A serine in an Asp-Ser-Leu motif marks this site on the target, an acyl carrier protein from Pseudomonadota. In this family, that serine typically carries the phosphopantetheine arm that holds acyl chains. The binder is a nanobody (VHH) of 117 residues. All structures and binding effects here come from computation, and none is measured.

Target sequence: MMSIIEELQPIFRSVFEDTGLIVTREMSANDVENWDSLNHITLIVEIELHTGLTLTTEDLMNLANVGDFIDMLESKGFIPNGAG

Starting binder: QVQLVESGGGLVQAGDSLRLSCAASGRYSDIEAMGWFRQAPGKERERVASIDVSDGRTDYADSVKGRFTISRDNAKRTLYLQMNTLKPEDTAVYYCAAVTVGYQLYWGQGTQVTVSS

In silico complex, binder last:
Amino acid sequence: MMSIIEELQPIFRSVFEDTGLIVTREMSANDVENWDSLNHITLIVEIELHTGLTLTTEDLMNLANVGDFIDMLESKGFIPNGAG
Amino acid sequence: QVQLVESGGGLVQAGDSLRLSCAASGRYSDIEAMGWFRQAPGKERERVASIDVSDGRTDYADSVKGRFTISRDNAKRTLYLQMNTLKPEDTAVYYCAAVTVGYQLYWGQGTQVTVSS
């Protein structure tokens, strides 16, 4: 069984070029050296590709950390591959 | 909040040029990066071009290098995409995006570009 964080961790590592990055629910852009504004856009687009979701401006408003982002993905119907 | 409105799309012939505009309003001074993205029906949204506000660094998808130019007019609060030598493969809805301080991401509603042969 794989959590959403475990499933998305390779994407975070690839976008931020940090193979040792450990994603947590409390993590935010302030915690990651390469999480700049351009890589933020890249992260969102890569997650859309992975999940098949379209993330609107409203979906992305007021997210403070990775945990909020994951909760939003779940609310839009994303189910991790290992949940079955 | 930031609002983004794209314009300048339309139907053109292969080889033509178009200039897209993205008017930004609201907390414009908070914007740290902007970009153009596109999505053809049945395909993923892909980055076309992006610009870092602080240092002016630009980045382009390989498919548009040498044909497209991203630029900003800070006084008009407008992002541009100059698209030269258009191909049918450039047909898509083009979206403007902006990231603000605190990493809030905003998308425009898109403008259709259709390139016929």

Numbering runs sequentially along each chain, with no antibody scheme applied. The motif serine is the target's S37, near the start of a helix that continues through L38, H40, I41, I44 and V45. The starting binder meets this region with all three CDRs and part of its framework. Every edit is to the binder and is made on the current lead, the best design so far.

## Step 1: A33S and V99D

A33 in CDR1 rests against the target's S37 and L38, and V99 in CDR3 against its S37 and I41. According to the prediction, A33S with V99D makes the binder worse at holding the target. The variant has no reliable pose, so its contacts are unknown. Burying a carboxylate beside the target's I41 is probably costly, though the serine may contribute too. Both edits are dropped.

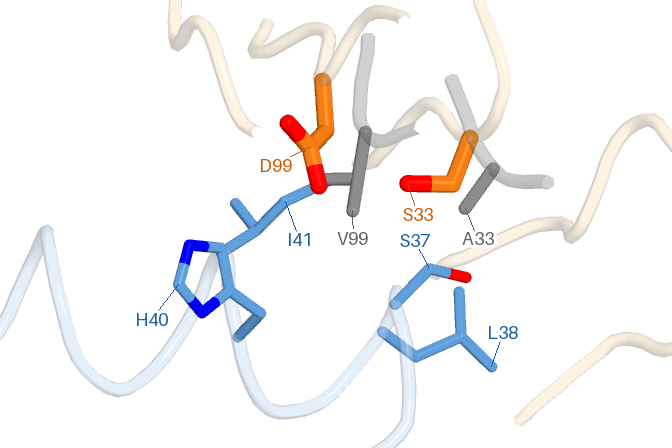
V99D and A33S near the target's S37, L38, H40 and I41, with old side chains in gray, new ones in orange and target residues in blue. Only one of the repeated predictions is pictured each time, with dashes for its possible hydrogen bonds; the text goes by what most predictions agree on, which may be fewer bonds.

## Step 2: D52P and V99P

D52 in CDR2 grazes the target's L38, while V99 lies on the target's S37 and I41. This double proline variant is predicted to be a worse binder than the current lead. No trustworthy complex emerges. Proline removes a backbone NH and restricts the chain, so either edit could distort its loop. Neither is kept.

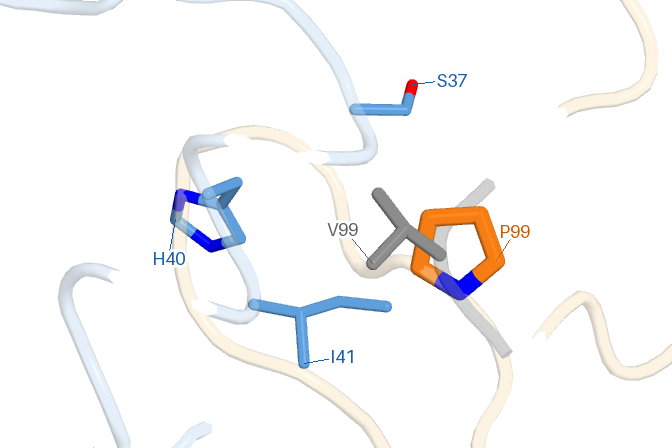
V99P, laid onto the earlier design's pose, with the target's S37, H40 and I41.

## Step 3: A33H and R57Y

A33 touches the target's S37 and L38, and R57 in CDR2 forms a salt bridge with the target's D36. In silico, A33H with R57Y should lower affinity for the target. The binding pose is uncertain. Histidine may be too large for the alanine's space, and tyrosine cannot supply the arginine's charge. The starting design remains the current lead.

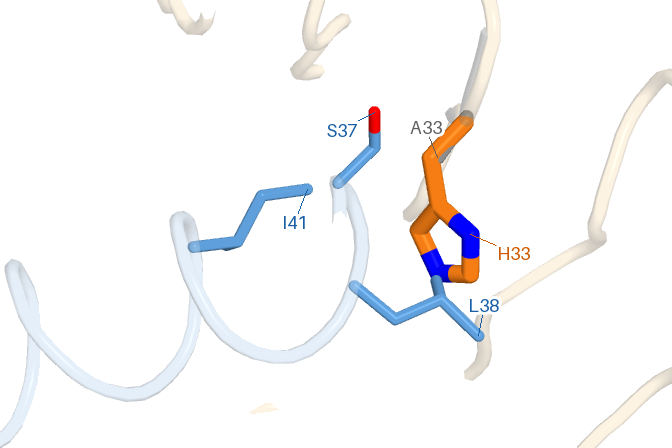
A33H, laid onto the earlier design's pose, with the target's S37, L38 and I41.

## Step 4: E32I and V99H

E32 in CDR1 hydrogen-bonds to the target's S37, which V99 also touches, along with the target's I41. The model suggests that E32I with V99H leaves affinity lower than before. It cannot place the variant with confidence. A bulky polar ring may fit poorly where valine meets the helix, but its effect cannot be separated from that of E32I. Both edits are discarded.

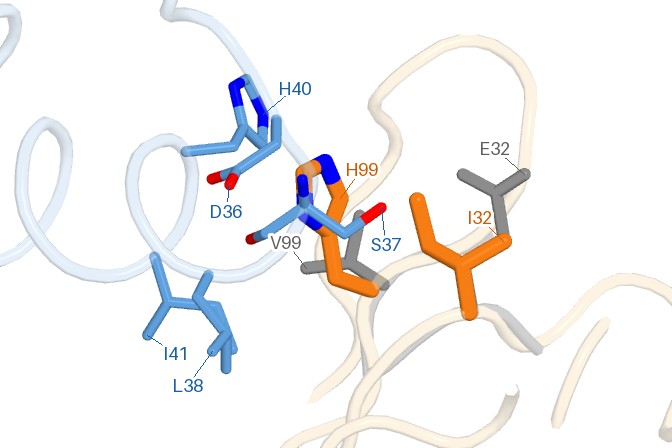
V99H and E32I, laid onto the earlier design's pose, with the target's D36, S37, L38, H40 and I41.

## Step 5: L105M

L105 in CDR3 sits on a hydrophobic patch formed by the target's I41, I44 and L60. When you put L105M into the binder, predicted affinity rises. Methionine covers the same residues, and its flexible, unbranched chain may settle among them more easily. In the framework, R47 gains a hydrogen bond to the target's T42, while W107 leaves the target's V45. This variant becomes the current lead.

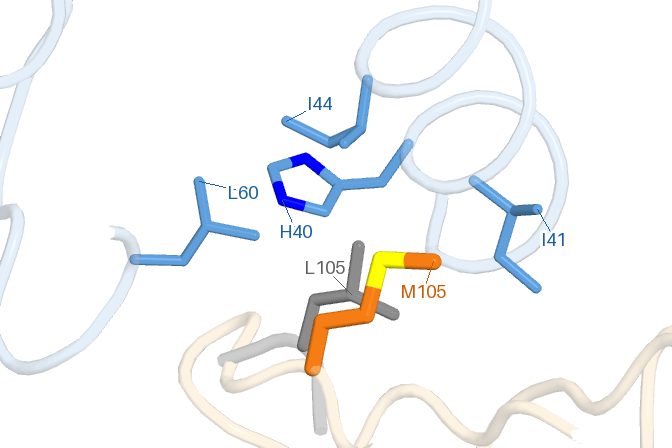
L105M with the target's H40, I41, I44 and L60.

## Step 6: E32A and M105L

E32 hydrogen-bonds to the target's S37, and M105 lies on the target's I41, I44 and L60. The variant with E32A and M105L is expected to bind less tightly than the current lead. A32 only brushes the target's S37, and the restored leucine misses its I41. The binder also loses the bond from R47 to the target's T42 and the packing of Y103 on the target's S37. Undoing step 5 plausibly explains some of the drop. Neither edit stays.

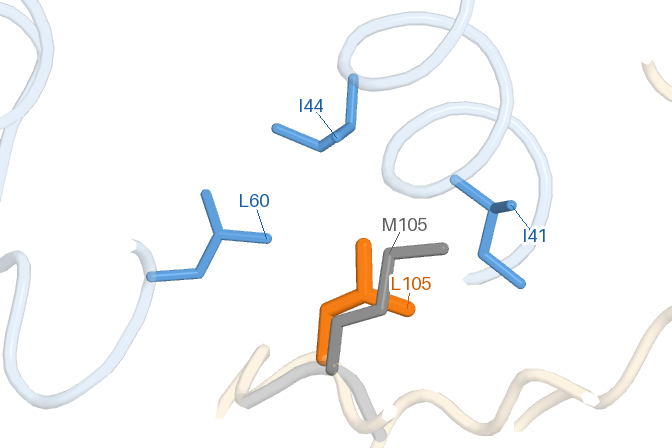
M105L with the target's I41, I44 and L60.

## Step 7: E32P

E32, the hydrogen-bond partner of the target's S37, now changes alone. According to the prediction, E32P makes the binder worse at holding the target. Proline packs against that serine without bonding to it, and the binder's R47 loses its bond to the target's T42. The cost may lie in how proline shapes CDR1 as much as in the lost bonds. E32 is retained.

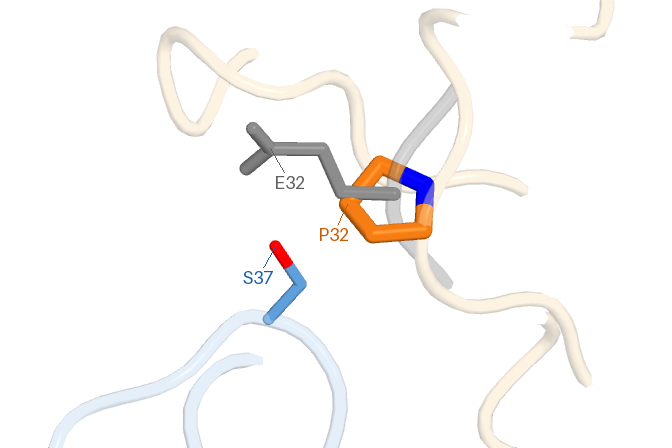
E32P beside the target's S37.

## Step 8: A33G and R57F

A33 rests on the target's S37 and L38. In the current lead, R57 both pairs with the target's D36 and leans on its L38. The variant with A33G and R57F is modelled as a far worse binder than the current lead. It has no dependable pose. Glycine removes the methyl that meets the helix and phenylalanine removes the charge, so the pair may weaken neighboring anchors together. Both are dropped.

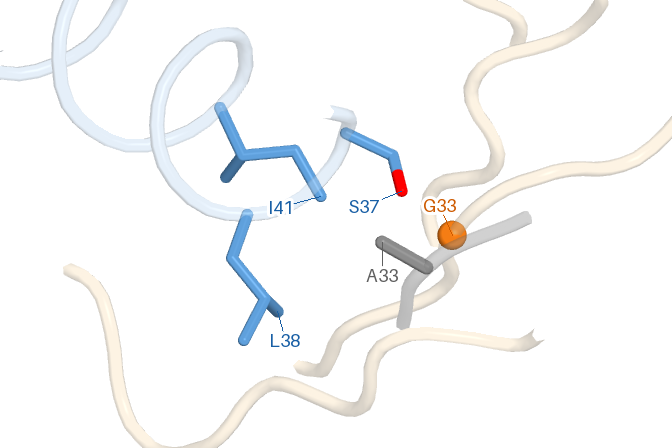
A33G with the target's S37, L38 and I41.

## Step 9: V101L

V101 in CDR3 has no lasting contact with the target. In silico, V101L should lower affinity. Leucine makes no lasting contact either, so the contacts do not explain the result. Valine stays.

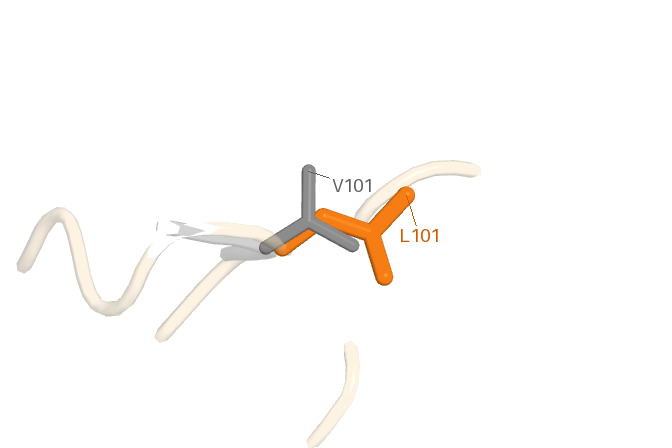
V101L, with no target residue close enough to be drawn.

## Step 10: D52K and R57F

In the current lead, D52 packs against the target's L38 and sits close to the like charge of its D36. R57 pairs with that same aspartate and also touches the target's L38. The model suggests that D52K with R57F leaves affinity lower than before.

K52 takes over the salt bridge, and F57 keeps the contact with the target's L38. The binder's W107 returns to the target's V45, but its R47 lets go of the target's T42. Relieving the repulsion is not enough in this pair, perhaps because arginine provides the better-placed charge. Neither edit is kept.

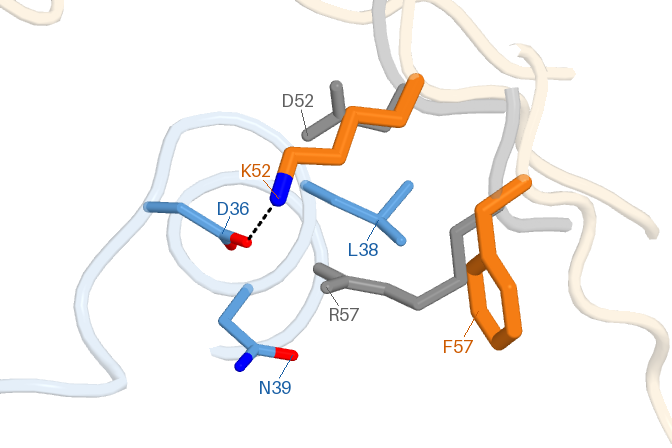
D52K and R57F with the target's D36, L38 and N39.

## Step 11: G35R and Y103W

The binder's G35, at the end of CDR1, just reaches the target's I41. Y103 in CDR3 spreads over the target's A29, W35, D36, S37 and H40, and hydrogen-bonds to the backbone of that tryptophan. When you put G35R and Y103W into the binder, predicted affinity falls sharply. No credible pose remains. Both side chains grow, and arginine in a glycine's space seems especially likely to crowd the helix, though neither edit is tested alone. Both are discarded.

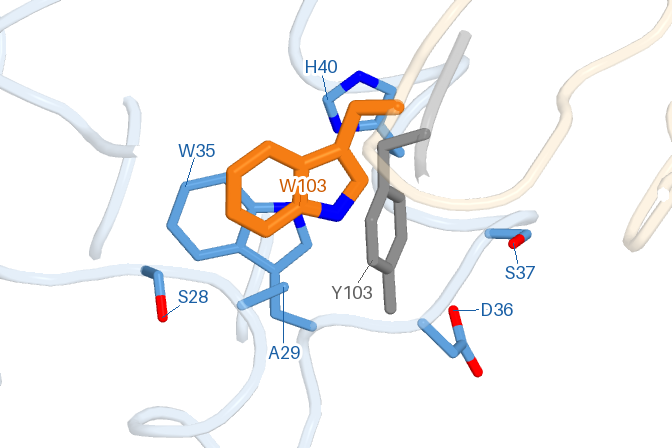
Y103W, laid onto the earlier design's pose, with the target's S28, A29, W35, D36, S37 and H40.

## Step 12: Q104S and Y106F

These CDR3 positions flank M105, with Q104 against the target's M61 and Y106 against its T57. The variant with Q104S and Y106F is computed to bind more tightly than the current lead.

S104 keeps the contact with the target's M61 and adds a hydrogen bond to the backbone of its N62. F106 touches the target's T57 and M61, while the binder's A33 slips off the target's L38. A short hydroxyl side chain and a nonpolar ring may both suit this methionine-bearing stretch, but their shares are unknown. Both edits enter the current lead.

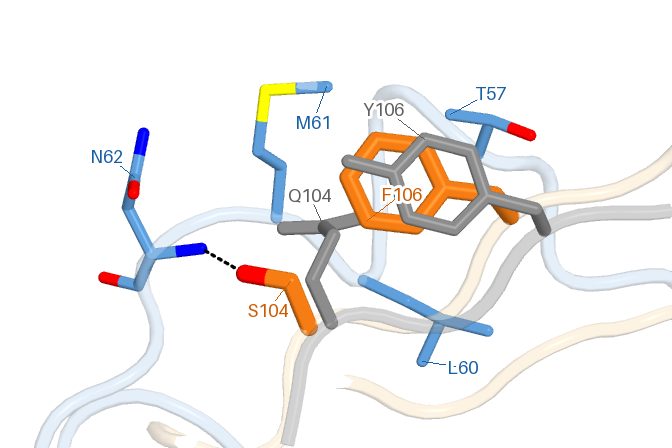
Q104S and Y106F with the target's T57, L60, M61 and N62.

## Step 13: E32A

E32 still hydrogen-bonds to the target's S37, and this time alanine replaces it with no accompanying edit. According to the prediction, E32A makes the binder worse at holding the target. A32 hardly reaches the serine, and no other contact changes. Alanine appears to give up the bond without offering anything in return. The edit is dropped.

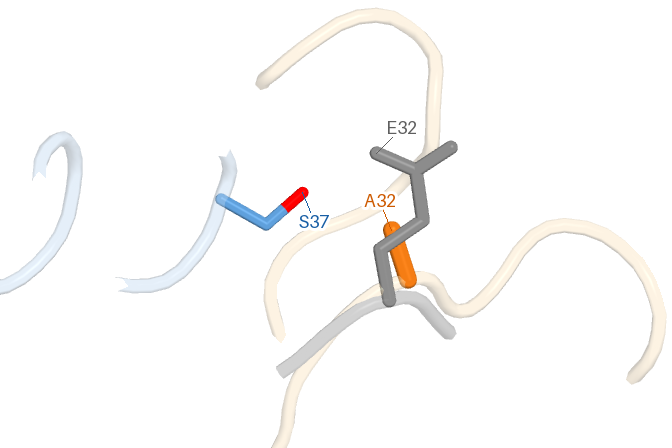
E32A beside the target's S37.

## Step 14: D59E and S104T

D59 in CDR2 skims the target's L38. S104 touches the target's M61 and bonds to the backbone of its N62. The variant with D59E and S104T is predicted to be a worse binder than the current lead.

The longer E59 packs on the target's L38 and bonds to its T42, and the backbone of the binder's M105 gains a bond to the target's T57. However, T104 keeps only the packing on the target's M61. The binder's V99, F106 and W107 also lose the target's H40, M61 and T56, respectively. Threonine's extra methyl may shift CDR3 enough to outweigh the gains. Neither edit stays.

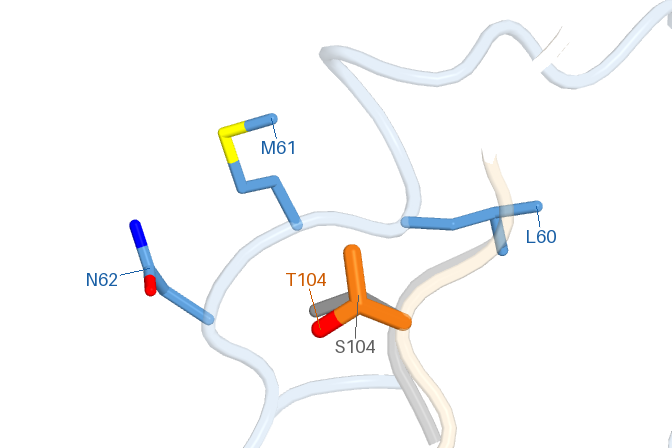
S104T with the target's L60, M61 and N62.

## Step 15: S50R

S50 in CDR2 lightly touches the target's L38 and I41. In silico, S50R should greatly lower affinity. The variant finds no convincing pose. A long, charged side chain probably cannot fit against these hydrophobic helix residues, and the serine's light contact may conceal how little room there is. Serine is retained.

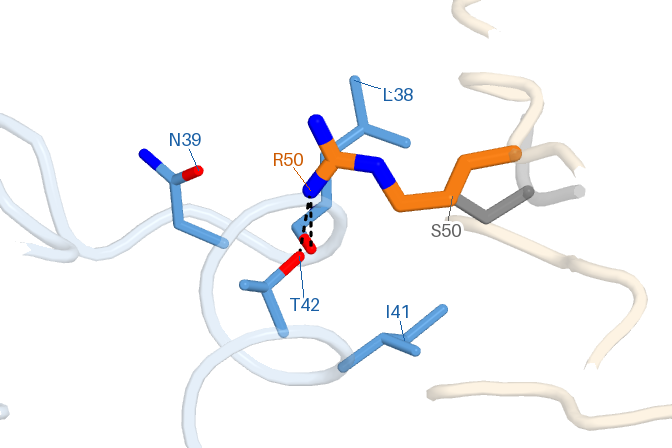
S50R with the target's L38, N39, I41 and T42.

## Step 16: Y103L

Y103 covers the target's A29, W35, D36, S37 and H40. It hydrogen-bonds to the backbone of the target's W35, and its own backbone bonds to the target's H40. The model suggests that Y103L leaves affinity about where it was.

Leucine keeps the packing on the target's W35, S37 and H40 and the backbone bond to that histidine, but loses the rest. The binder's A33 regains the target's L38. The shared hydrophobic contact seems to matter more than the tyrosine hydroxyl. With no clear gain, the current lead keeps Y103.

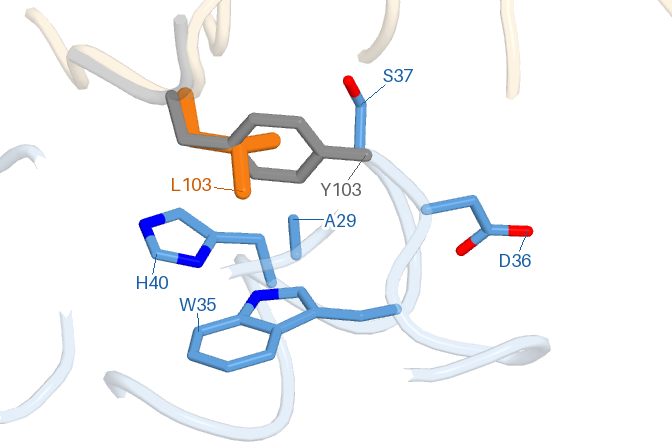
Y103L with the target's A29, W35, D36, S37 and H40.

## Step 17: E32G and T58N

E32 bonds to the target's S37, while T58 in CDR2 has no persistent target contact. When you put E32G and T58N into the binder, predicted affinity rises.

G32 only grazes the serine, and N58 makes no regular contact. The gains appear elsewhere: the backbone of the binder's T100 bonds to the target's S37, M105 forms a backbone-to-backbone bond with the target's L60, and A33 returns to the target's L38. Glycine may allow a closer fit that alanine and proline do not, with T100 supplying a substitute bond. T58N could also contribute, and both edits are carried forward.

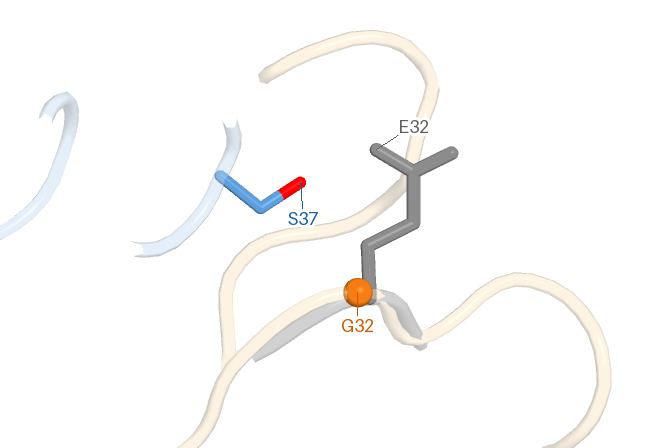
E32G beside the target's S37.

## Step 18: M34L and S104V

M34 in CDR1 makes only glancing contact with the target's I41. S104 lies against the target's M61 and bonds to the backbone of its N62. The variant with M34L and S104V is expected to bind far less tightly than the current lead. Its pose is unresolved. Valine lacks the hydroxyl and branches as threonine does, which would fit step 14, but M34L may also disturb the nanobody's own packing. Both are dropped.

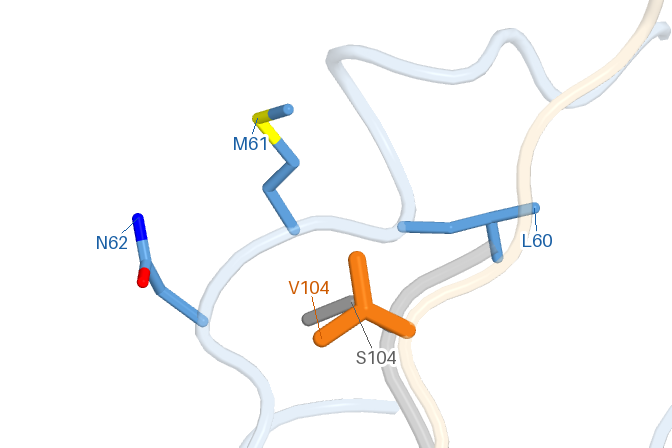
S104V with the target's L60, M61 and N62.

## Step 19: S54N and G102N

Neither S54 in CDR2 nor G102 in CDR3 keeps a stable contact with the target. According to the prediction, S54N with G102N makes the binder better at holding the target. Neither asparagine forms such a contact, so the interface offers no explanation. An effect on loop shape is possible. Both edits are kept.

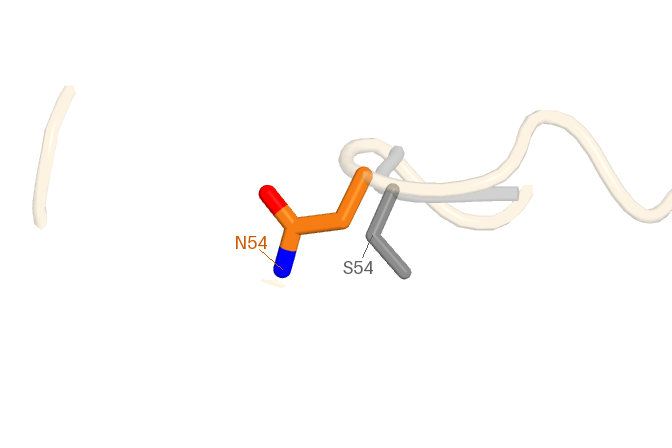
S54N, with no target residue close enough to be drawn.

## The final design

The variant from step 19 is the best overall. It carries E32G, S54N, T58N, G102N, Q104S, L105M and Y106F. Its predicted binding is far better than that of the start, and its modelled interface is confident.

Final binder: QVQLVESGGGLVQAGDSLRLSCAASGRYSDIGAMGWFRQAPGKERERVASIDVNDGRNDYADSVKGRFTISRDNAKRTLYLQMNTLKPEDTAVYYCAAVTVNYSMFWGQGTQVTVSS

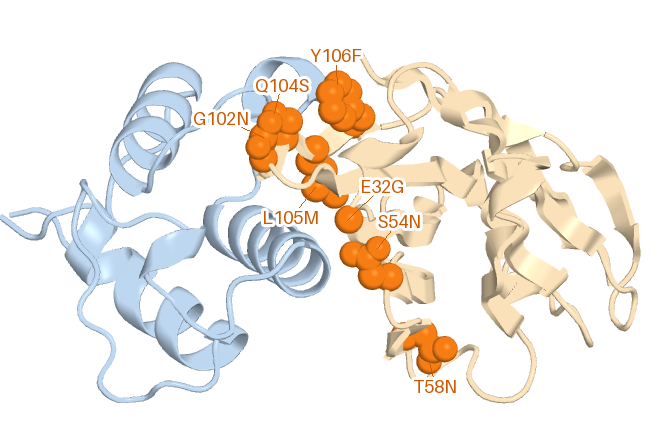
The whole final complex, with the target in pale blue, the binder in pale orange and the side chains that differ from the start as orange spheres.

## What this target wants

The predictions favor compact side chains against the target's S37, L38 and I41, supplied by the binder's A33, S50 and V99. Arginine at binder position 50 is strongly disfavored. Every variant that changes binder position 33 or 99 loses its pose, though each carries a second edit. Glycine at binder position 32 is favored alongside N58, whereas alanine and proline each do worse than glutamate.

CDR3 carries much of the modelled interface. Methionine is preferred to leucine at 105, over the target's I44 and L60. S104 and F106 are favored together near the target's T57, M61 and N62, while pairs that put threonine or valine at 104 fare worse. Binder position 103 accepts tyrosine or leucine against the target's W35, S37 and H40.

Charged partners sit around this core. The binder's R57 pairs with the target's D36, and no variant replacing it with an aromatic ring improves. In the final framework, R45 pairs with the target's E48, R47 bonds to the target's T42, F37 covers the target's I41 and V45, and W107 meets the target's L55, T56 and T57. None of these framework positions is tested by an edit.

Overall, the predictions favor a close hydrophobic fit supported by hydrogen bonds to the target's backbone, with bulk and new charges kept away from the tight space along the helix.